The target is the inhibitor of vertebrate lysozyme from Amantichitinum ursilacus.

Target sequence: MNRPRIIMTSLLFAASAFCLADNNPLVGQFGHDFTQRKDEPVWEIKKDGAQYQLRSVAPGETAQAAHSLSDAERRKFWQTMSWPEDTSAAAQCVGDSEHMLCFVPAATRQKIDWLKSNKSDYFYYDQAAGVMQAQKVAH

Starting minibinder: SSEEEARAKKLAEYFRADYRDLMAKPDLSPEEVRRLIRDMVDSFAEQNKSMPFDSDAVLELVLKYLKQ

The two are predicted to dock like this:
């Protein structure tokens, strides 16, 4: 009976870490929708407790602290993009005002001209590059 | 412009893995690699109509930064 108890202790470790990330649509790896490498990650979002980190996988990039955007932050971004203001409430975004990864459900995407032709519920915004279609990548 | 340069630098960062893979293929000419990079810039431009840019000017800067 000694080995099962040791194994159960190890499983409790793994289960604890696993529960923090399983159902969050914004946690994981994301690729472009406009390049040849659609199945390759370009961005990665991790959550550790209440903290998010966003990392570009491009050479020379490091993980940056990120947060879940508030309703006010999302509305401000929607106004900048001239998107219907009442559509921001259904979206979820992680990042900051310069870099963000957003989930927008399909029903809401249909109300936003730029997003309604997207094949994915995700987009990425970079202040220098602009808005990009993104897709969550299976690992 | 400085806006175009910043955009092209960031796009080059996003495209660098693709560029490296394309340059490693012995059957692709430099002209074919350039065309594939143009396709990615044009696809990006199509997705960013709310933030329009001169895709020809940005392409030249992207290629410059990728070769560095």
């Amino acid at each position: 009976m000694n080995r099962p108890r040791i194994i159960m202790t190890s499983l409790l470790f793994a289960a604890s870490a696993f529960c923090l990330a399983d159902n969050n649509p914004l946690v994981g790896q994301f690729g472009h929708d406009f390049t040849q490498r659609k199945d390759e990650p370009v961005w990665e979002i991790k959550k550790d407790g209440a903290q998010y980190q966003l990392r570009s996988v491009a050479p020379g990039e490091t993980a940056q602290a990120a947060h879940s955007l508030s309703d006010a932050e999302r509305r401000k971004f929607w106004q900048t993009m001239s998107w219907p203001e009442d559509t921001s409430a259904a979206a979820q975004c992680v990042g900051d005002s310069e870099h963000m990864l957003c989930f927008v459900p399909a029903a809401t995407r249909q109300k936003i001209d730029w997003l309604k032709s997207n094949k994915s519920d995700y987009f990425y915004y970079d202040q220098a590059a602009g808005v990009m279609q993104a897709q969550k990548v299976a690992h | 412009s400085s806006e175009e340069e910043a955009r092209a630098k960031k796009l080059a960062e996003y495209f660098r893995a693709d560029y490296r893979d394309l340059m490693a293929k012995p059957d692709l000419s430099p002209e074919e690699v350039r065309r594939l990079i143009r396709d990615m810039v044009d696809s990006f431009a199509e997705q960013n109509k709310s933030m329009p840019f001169d895709s020809d000017a940005v392409l030249e800067l992207v290629l410059k930064y990728l070769k560095q």

All structures and binding effects here were computed, not measured, and experiments might show otherwise.

## Candidate 1: F44V

Phe44, in the binder's second helix, lay against the target's Phe34, Ala129 and Met132. With valine there, computed binding went up sharply, and this became the best design so far. Val44 kept the Phe34 contact, while binder Leu11 and Tyr14 gained packing on target Ala129 and Asp126. The smaller side chain may have let the first helix settle closer.

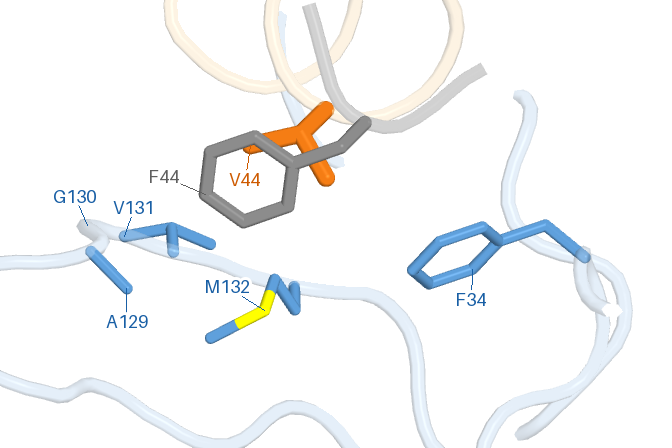
F44V near target Phe34, Ala129 and Met132, with the old side chain gray, the new one orange and target residues blue. Only one of the repeated predictions is pictured each time, with dashes for its possible hydrogen bonds; the description keeps to bonds found in a majority of the models.

## Candidate 2: R7Y+Y14Q

In the first helix, Arg7 hydrogen-bonded to the target's Ala129 backbone, while Tyr14 packed among target Val42, Trp43 and Met132 and bonded to Asp126. The pair scored far below the best design so far and was dropped. No reliable pose emerged. Losing the aromatic ring was a plausible cause, but neither swap was tested alone.

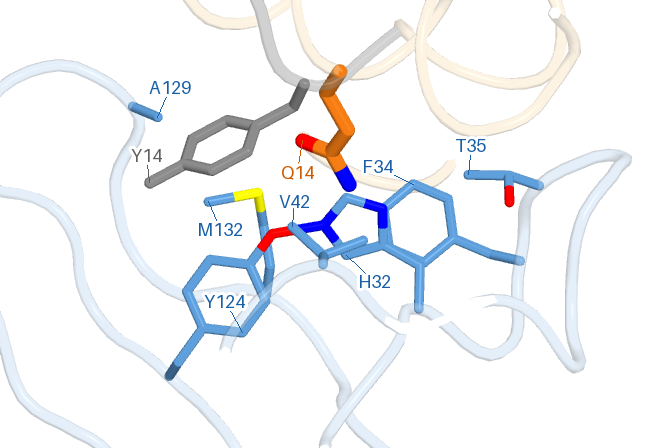
Y14Q overlaid on the earlier pose, near target His32, Val42 and Met132.

## Candidate 3: Q47L

Gln47, in the second helix, touched target Met132 and Gln133 and hydrogen-bonded to the latter's backbone. Leucine was predicted to strengthen binding and was carried forward. It gave up the bond but added Val131 to its contacts, suggesting that nonpolar packing was worth more on this target strand.

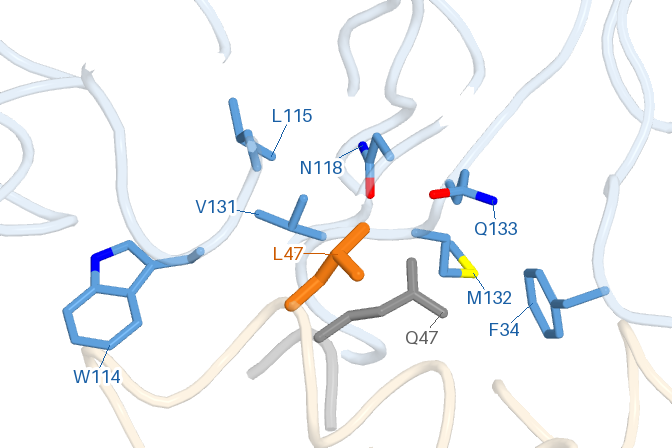
Q47L beside target Val131, Met132 and Gln133.

## Candidate 4: V44Y

Val44 rested on the target's Phe34 and Met132. Predicted affinity decreased greatly with tyrosine, so valine stayed. Tyr44 reached target Ala129 and bonded to its backbone, while binder Arg7 lost its hold on that residue and Ala128. As with phenylalanine, a large ring seemed to crowd the first helix.

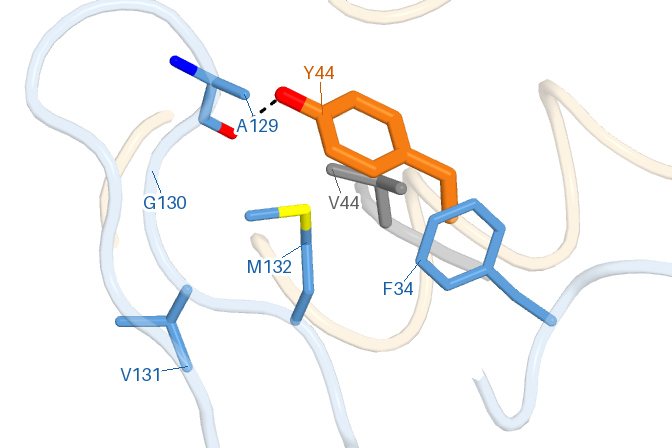
V44Y near target Phe34, Ala129 and Met132.

## Candidate 5: S50G

Ser50, in the loop after the second helix, bonded to the target's Met81 backbone and touched Trp114. The swap was predicted to impair binding and was not kept. Glycine made no lasting target contact, and binder Arg7 lost its bond to target Ala129. Removing the side chain probably loosened the loop.

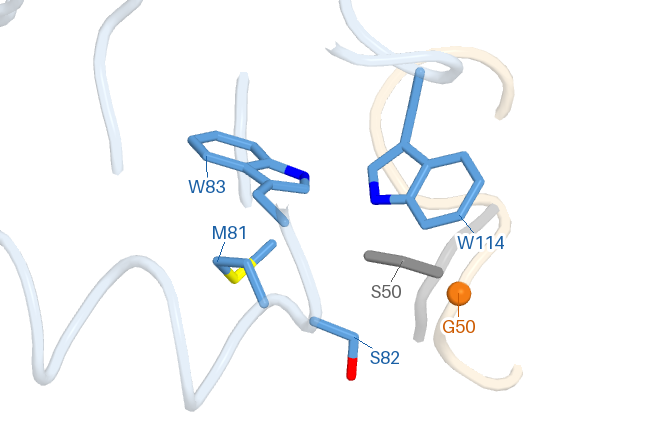
S50G near target Met81 and Trp114.

## Candidate 6: K10Y

Lys10, in the first helix, formed a salt bridge with target Glu61 and lay along Asp126, Ala128 and Ala129. Computed binding fell steeply, and the swap was discarded. The complex could not be placed with confidence. A bulky, neutral ring may have been a poor substitute for a flexible positive charge between acidic residues.

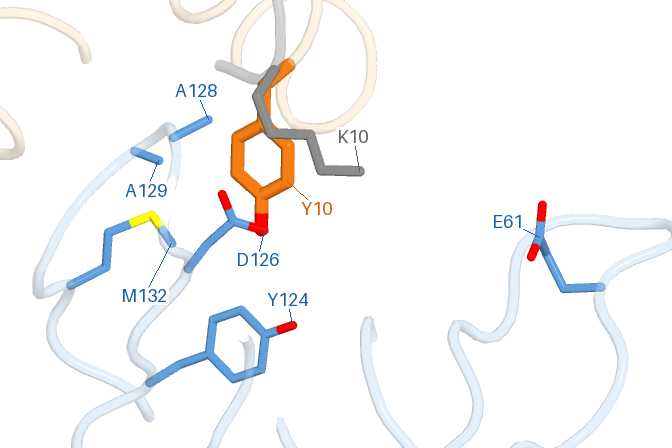
K10Y near target Glu61, Asp126 and Ala129.

## Candidate 7: V44I

This swap added a methylene to Val44, the neighbor of target Phe34 and Met132. It scored below the best design so far, and valine was retained. Ile44 touched only Met132, and binder Ser43 also came away from target Phe34. Even a little extra bulk appeared unwelcome.

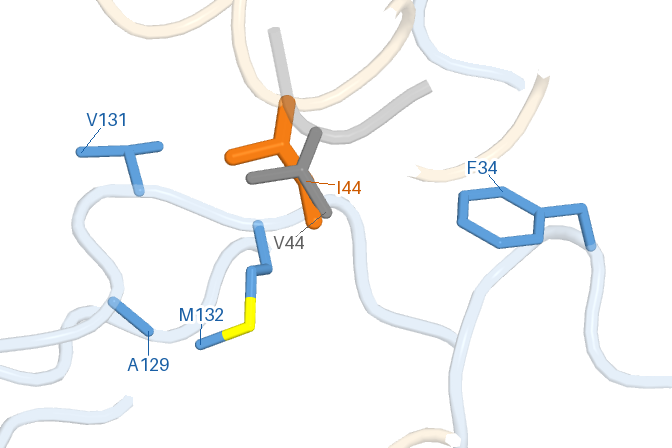
V44I near target Phe34 and Met132.

## Candidate 8: Y14N+M51F

Tyr14 packed on target Val42, Trp43, Asp126, Ala129 and Met132, while Met51, in the binder's loop, touched target Met81. Together the swaps were predicted to weaken binding greatly and were dropped. Asn14 touched target Val42 and made a backbone hydrogen bond with His32, and Phe51 met target Thr80 and Met81. The emptied hydrophobic site seemed the likelier cause, though it was not isolated.

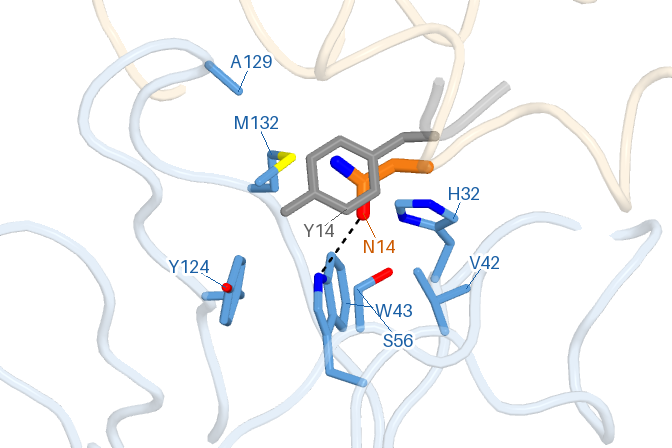
Y14N near target His32, Val42, Trp43 and Met132.

## Candidate 9: E13D+A17G

In the first helix, Glu13 sat near the like-charged target Glu61, and Ala17 touched target Arg37. Predicted affinity increased, making this the best design so far. Asp13 packed on target Ala58 and Pro59, Gly17 had no stable contact, and binder Tyr14 gained a backbone bond with target His32. Less charge repulsion or a closer fit could have helped, but the credit belonged to the pair.

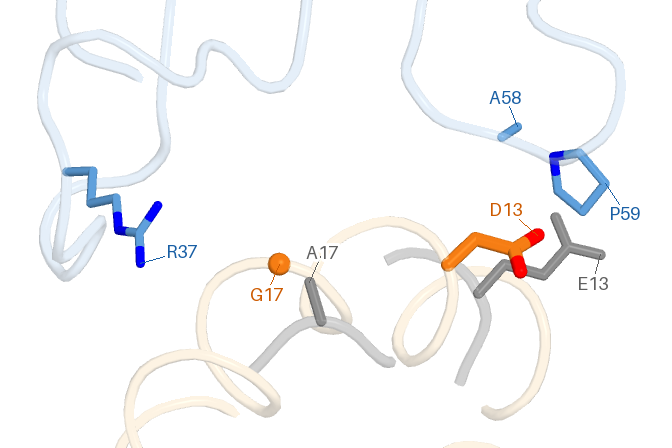
E13D+A17G near target Arg37, Ala58 and Pro59.

## Candidate 10: D13E+D18K

Asp13 lay on target Ala58 and Pro59, and Asp18, further along the first helix, hydrogen-bonded to target His32. Computed binding went far down, and both aspartates stayed. With no dependable pose, the cause was uncertain: renewed repulsion from target Glu61 and loss of the His32 bond were both possible.

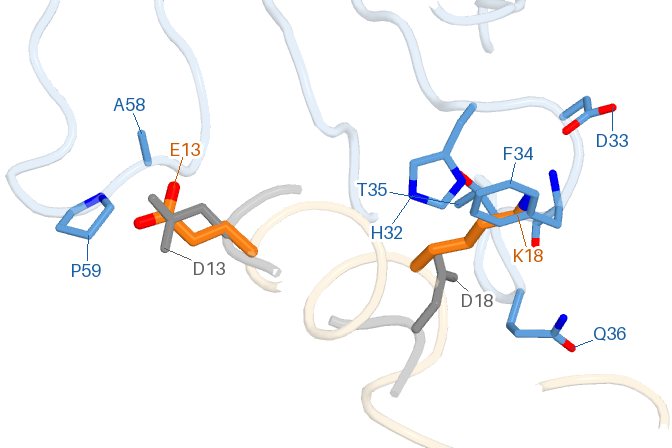
D13E+D18K overlaid on the earlier pose, near target His32, Ala58 and Pro59.

## Candidate 11: Y14F+D18K

Tyr14 bonded to target Asp126 from its hydrophobic site, and Asp18 bonded to target His32. Predicted affinity was essentially unchanged, and the pair was not adopted. Phe14 still packed on target Trp43, Ala129 and Met132, while Lys18 only grazed Asp33 and Thr35. The ring's packing, perhaps helped by a new bond from binder Arg7 to the target's Ala128 backbone, apparently sufficed.

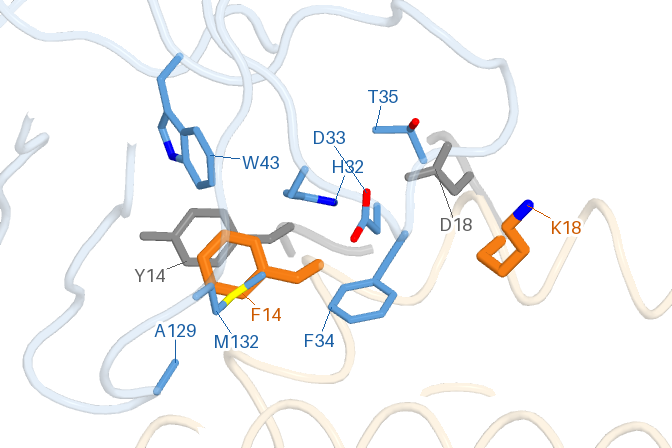
Y14F+D18K near target His32, Trp43 and Met132.

## Candidate 12: R7D+L22M

Arg7 held target Ala128 and Ala129, and Leu22, late in the first helix, touched target Gln36. The candidate scored far below the best design so far and was set aside. It adopted a different pose, with Asp7 on target Phe34 and Thr35 and Met22 making no steady contact. Arg7 may have been fixing the orientation, though the swaps were not separated.

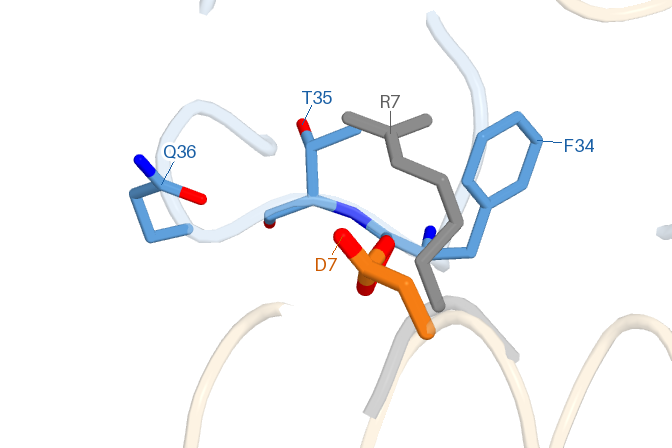
R7D near target Phe34, Thr35 and Gln36, with the earlier binder overlaid on this candidate's pose.

## Candidate 13: K25E+L47K

Lys25, between the binder's helices, brushed target Gln36, while Leu47 covered target Val131, Met132 and Gln133. The swaps were predicted to impair binding and were not kept. Glu25 had no lasting contact, and Lys47 bonded to target Asn118 but left Val131. The new bond probably did not repay the lost nonpolar packing, although Glu25 may have contributed.

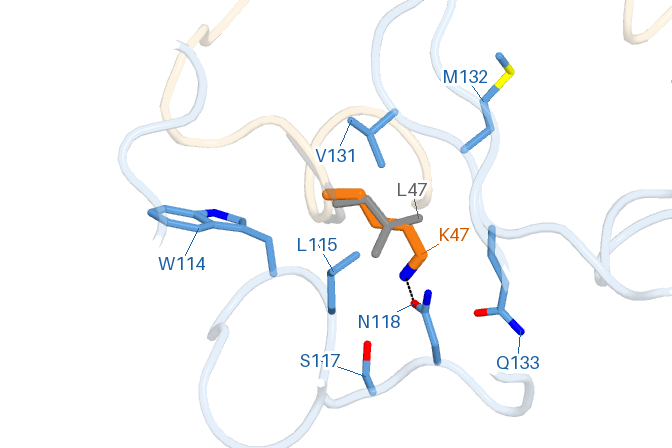
L47K near target Asn118, Val131 and Gln133.

## Candidate 14: S43A+N48Y

Ser43, in the second helix, grazed target Asp33. Asn48, just past that helix, packed on target Gly130 and Val131 and bonded to the Val131 backbone. Computed binding went down, and the pair was dropped. The pose shifted, giving Ala43 a backbone bond with target Trp114 and leaving Tyr48 without a steady partner. Asparagine's bond may have kept the binder aligned on the strand.

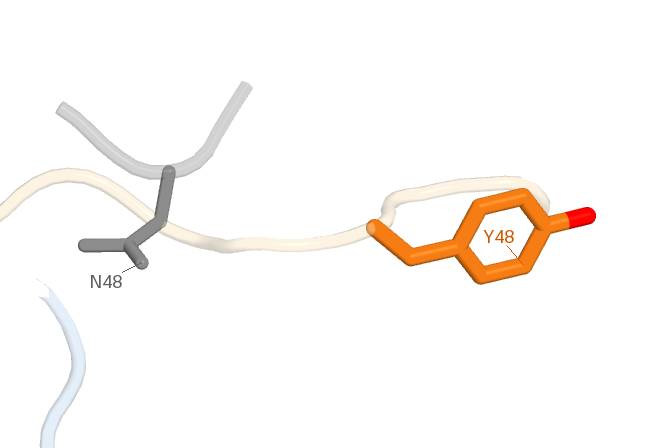
N48Y with the earlier binder overlaid on this candidate's pose and no target residue near enough to draw.

## Candidate 15: D18K

Asp18, the partner of target His32, was now swapped alone. Lysine was predicted to weaken binding severely and was rejected. No trustworthy pose was found. Losing the His32 bond was a possible cause, but the contacts did not explain why the same swap had been tolerated alongside Y14F.

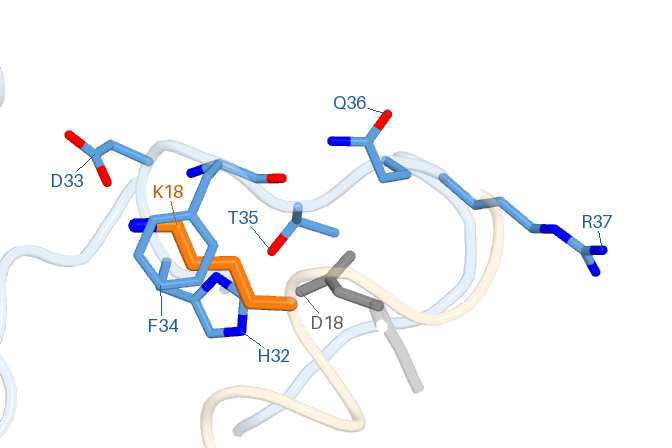
D18K overlaid on the earlier pose, near target His32 and Arg37.

## Candidate 16: Y14F

This swap removed only the hydroxyl of Tyr14, which bonded to target Asp126. The candidate scored about level with the best design so far, and tyrosine stayed. Phe14 kept the packing on target Val42, Trp43, Asp126, Ala129 and Met132, and the backbone bond with His32. The ring therefore seemed to matter more than its hydroxyl.

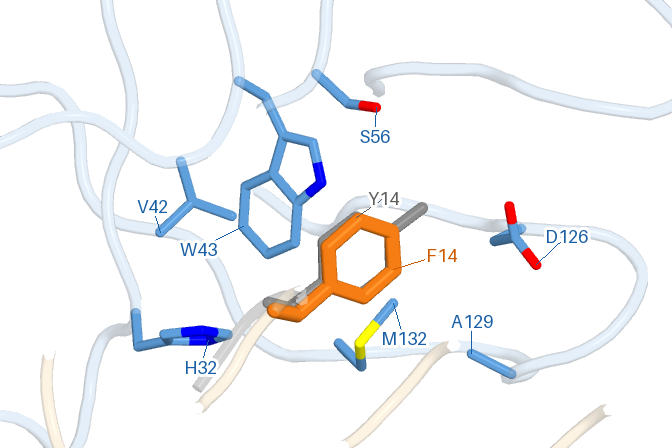
Y14F near target Val42, Trp43, Asp126 and Met132.

## Candidate 17: K25L+L47Y

Lys25 skimmed target Gln36, and Leu47 lay along target Val131 to Gln133. Predicted affinity decreased sharply, so neither swap was kept. Leu25 made no stable contact. Tyr47 reached target Trp114 and Asn118 and bonded to Gln133, but lost Met132. The ring may have fitted the strand poorly, though its effect was not isolated.

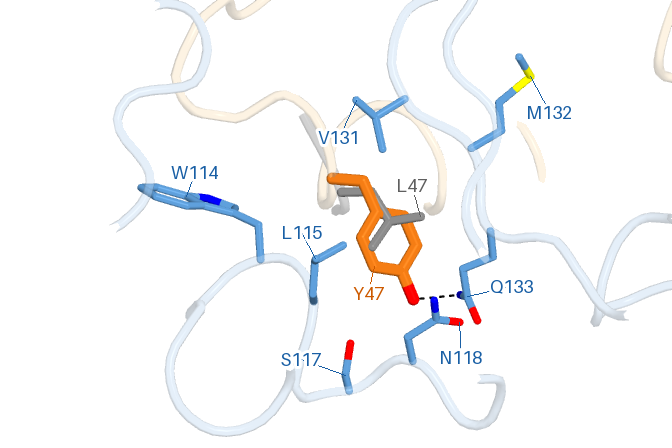
L47Y near target Trp114, Asn118 and Gln133.

## Candidate 18: F15I+L47I

Phe15, in the first helix, packed on target His32, and Leu47 on target Val131 to Gln133. Computed binding dropped a long way, and the pair was discarded. Ile15 touched target Phe34 instead, Ile47 retained only Val131, and binder Asp18 lost its bond to target His32. Branching near the backbone may have spoiled the fit at either site.

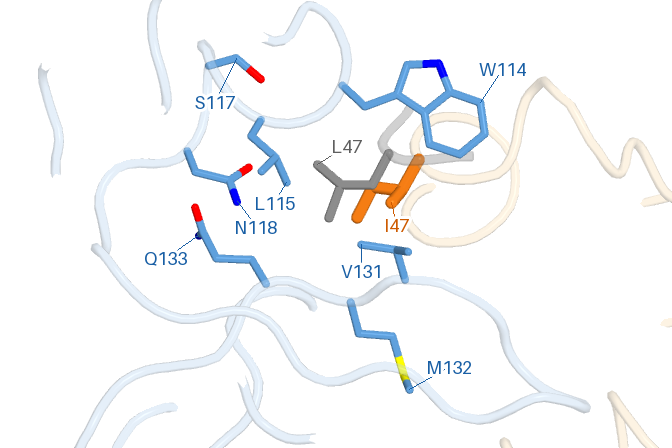
L47I near target Val131, Met132 and Gln133.

## Candidate 19: D18P+E46S

Asp18 bonded to target His32, while Glu46, in the second helix, lightly touched target Trp114 and Ser117. The pair scored below the best design so far and was not adopted. Pro18 touched His32 without the bond, and Ser46 only brushed Trp114. Binder Arg7 lost its backbone bond to target Ala129 and Asp13 lost its packing, perhaps because proline distorted their helix.

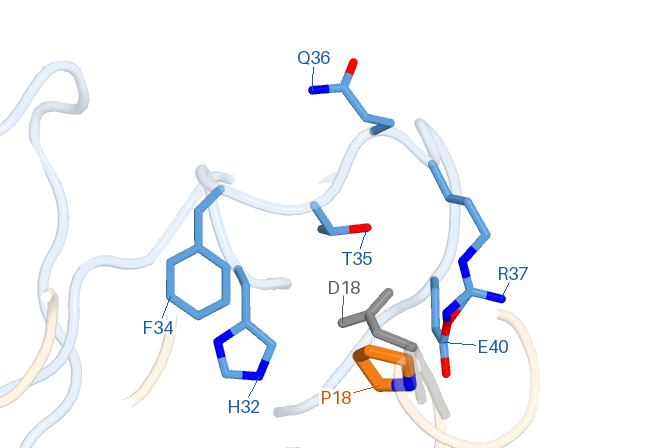
D18P near target His32, Phe34 and Thr35.

## The resulting design

The best design overall was candidate 9, carrying E13D+A17G+F44V+Q47L. It scored far above the start and had a confidently predicted interface.

Final sequence: SSEEEARAKKLADYFRGDYRDLMAKPDLSPEEVRRLIRDMVDSVAELNKSMPFDSDAVLELVLKYLKQ

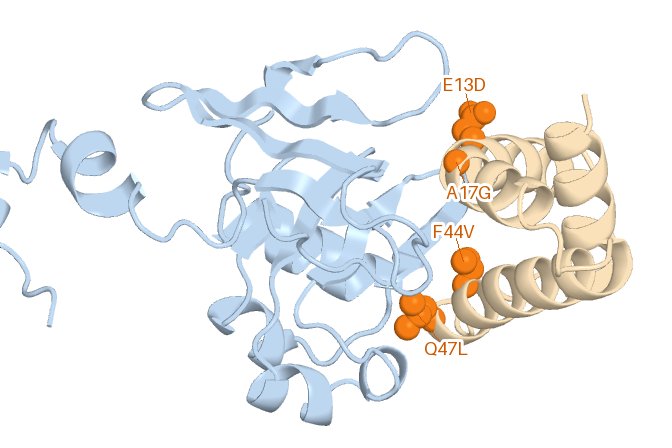
The whole final complex, with the target pale blue, the binder pale orange and side chains that differ from the start as orange spheres.

## What this target wants

The predictions favored a close nonpolar fit around the target's Ala129 to Gln133 strand. On the binder, that meant a small side chain at 44, where valine beat isoleucine and both aromatics tried, and leucine at 47. Position 14 appeared to need an aromatic ring against target Trp43 and Met132, with tyrosine and phenylalanine serving about equally.

Around this core, the predictions favored binder Lys10 near the target's acidic residues, Ser50 by target Trp114, and the Asp13 and Gly17 pair. Asp18 facing target His32 was the safer choice, though lysine's effect depended on context. Paired swaps also gave weaker support for keeping binder Arg7 and Asn48, which bonded to the backbone of the target strand.

The changes to avoid were extra bulk at 44, tyrosine at 10, glycine at 50 and, more tentatively, small polar residues at 14 or substitutes for leucine at 47. New hydrogen bonds did not raise computed binding when they came at the expense of existing packing.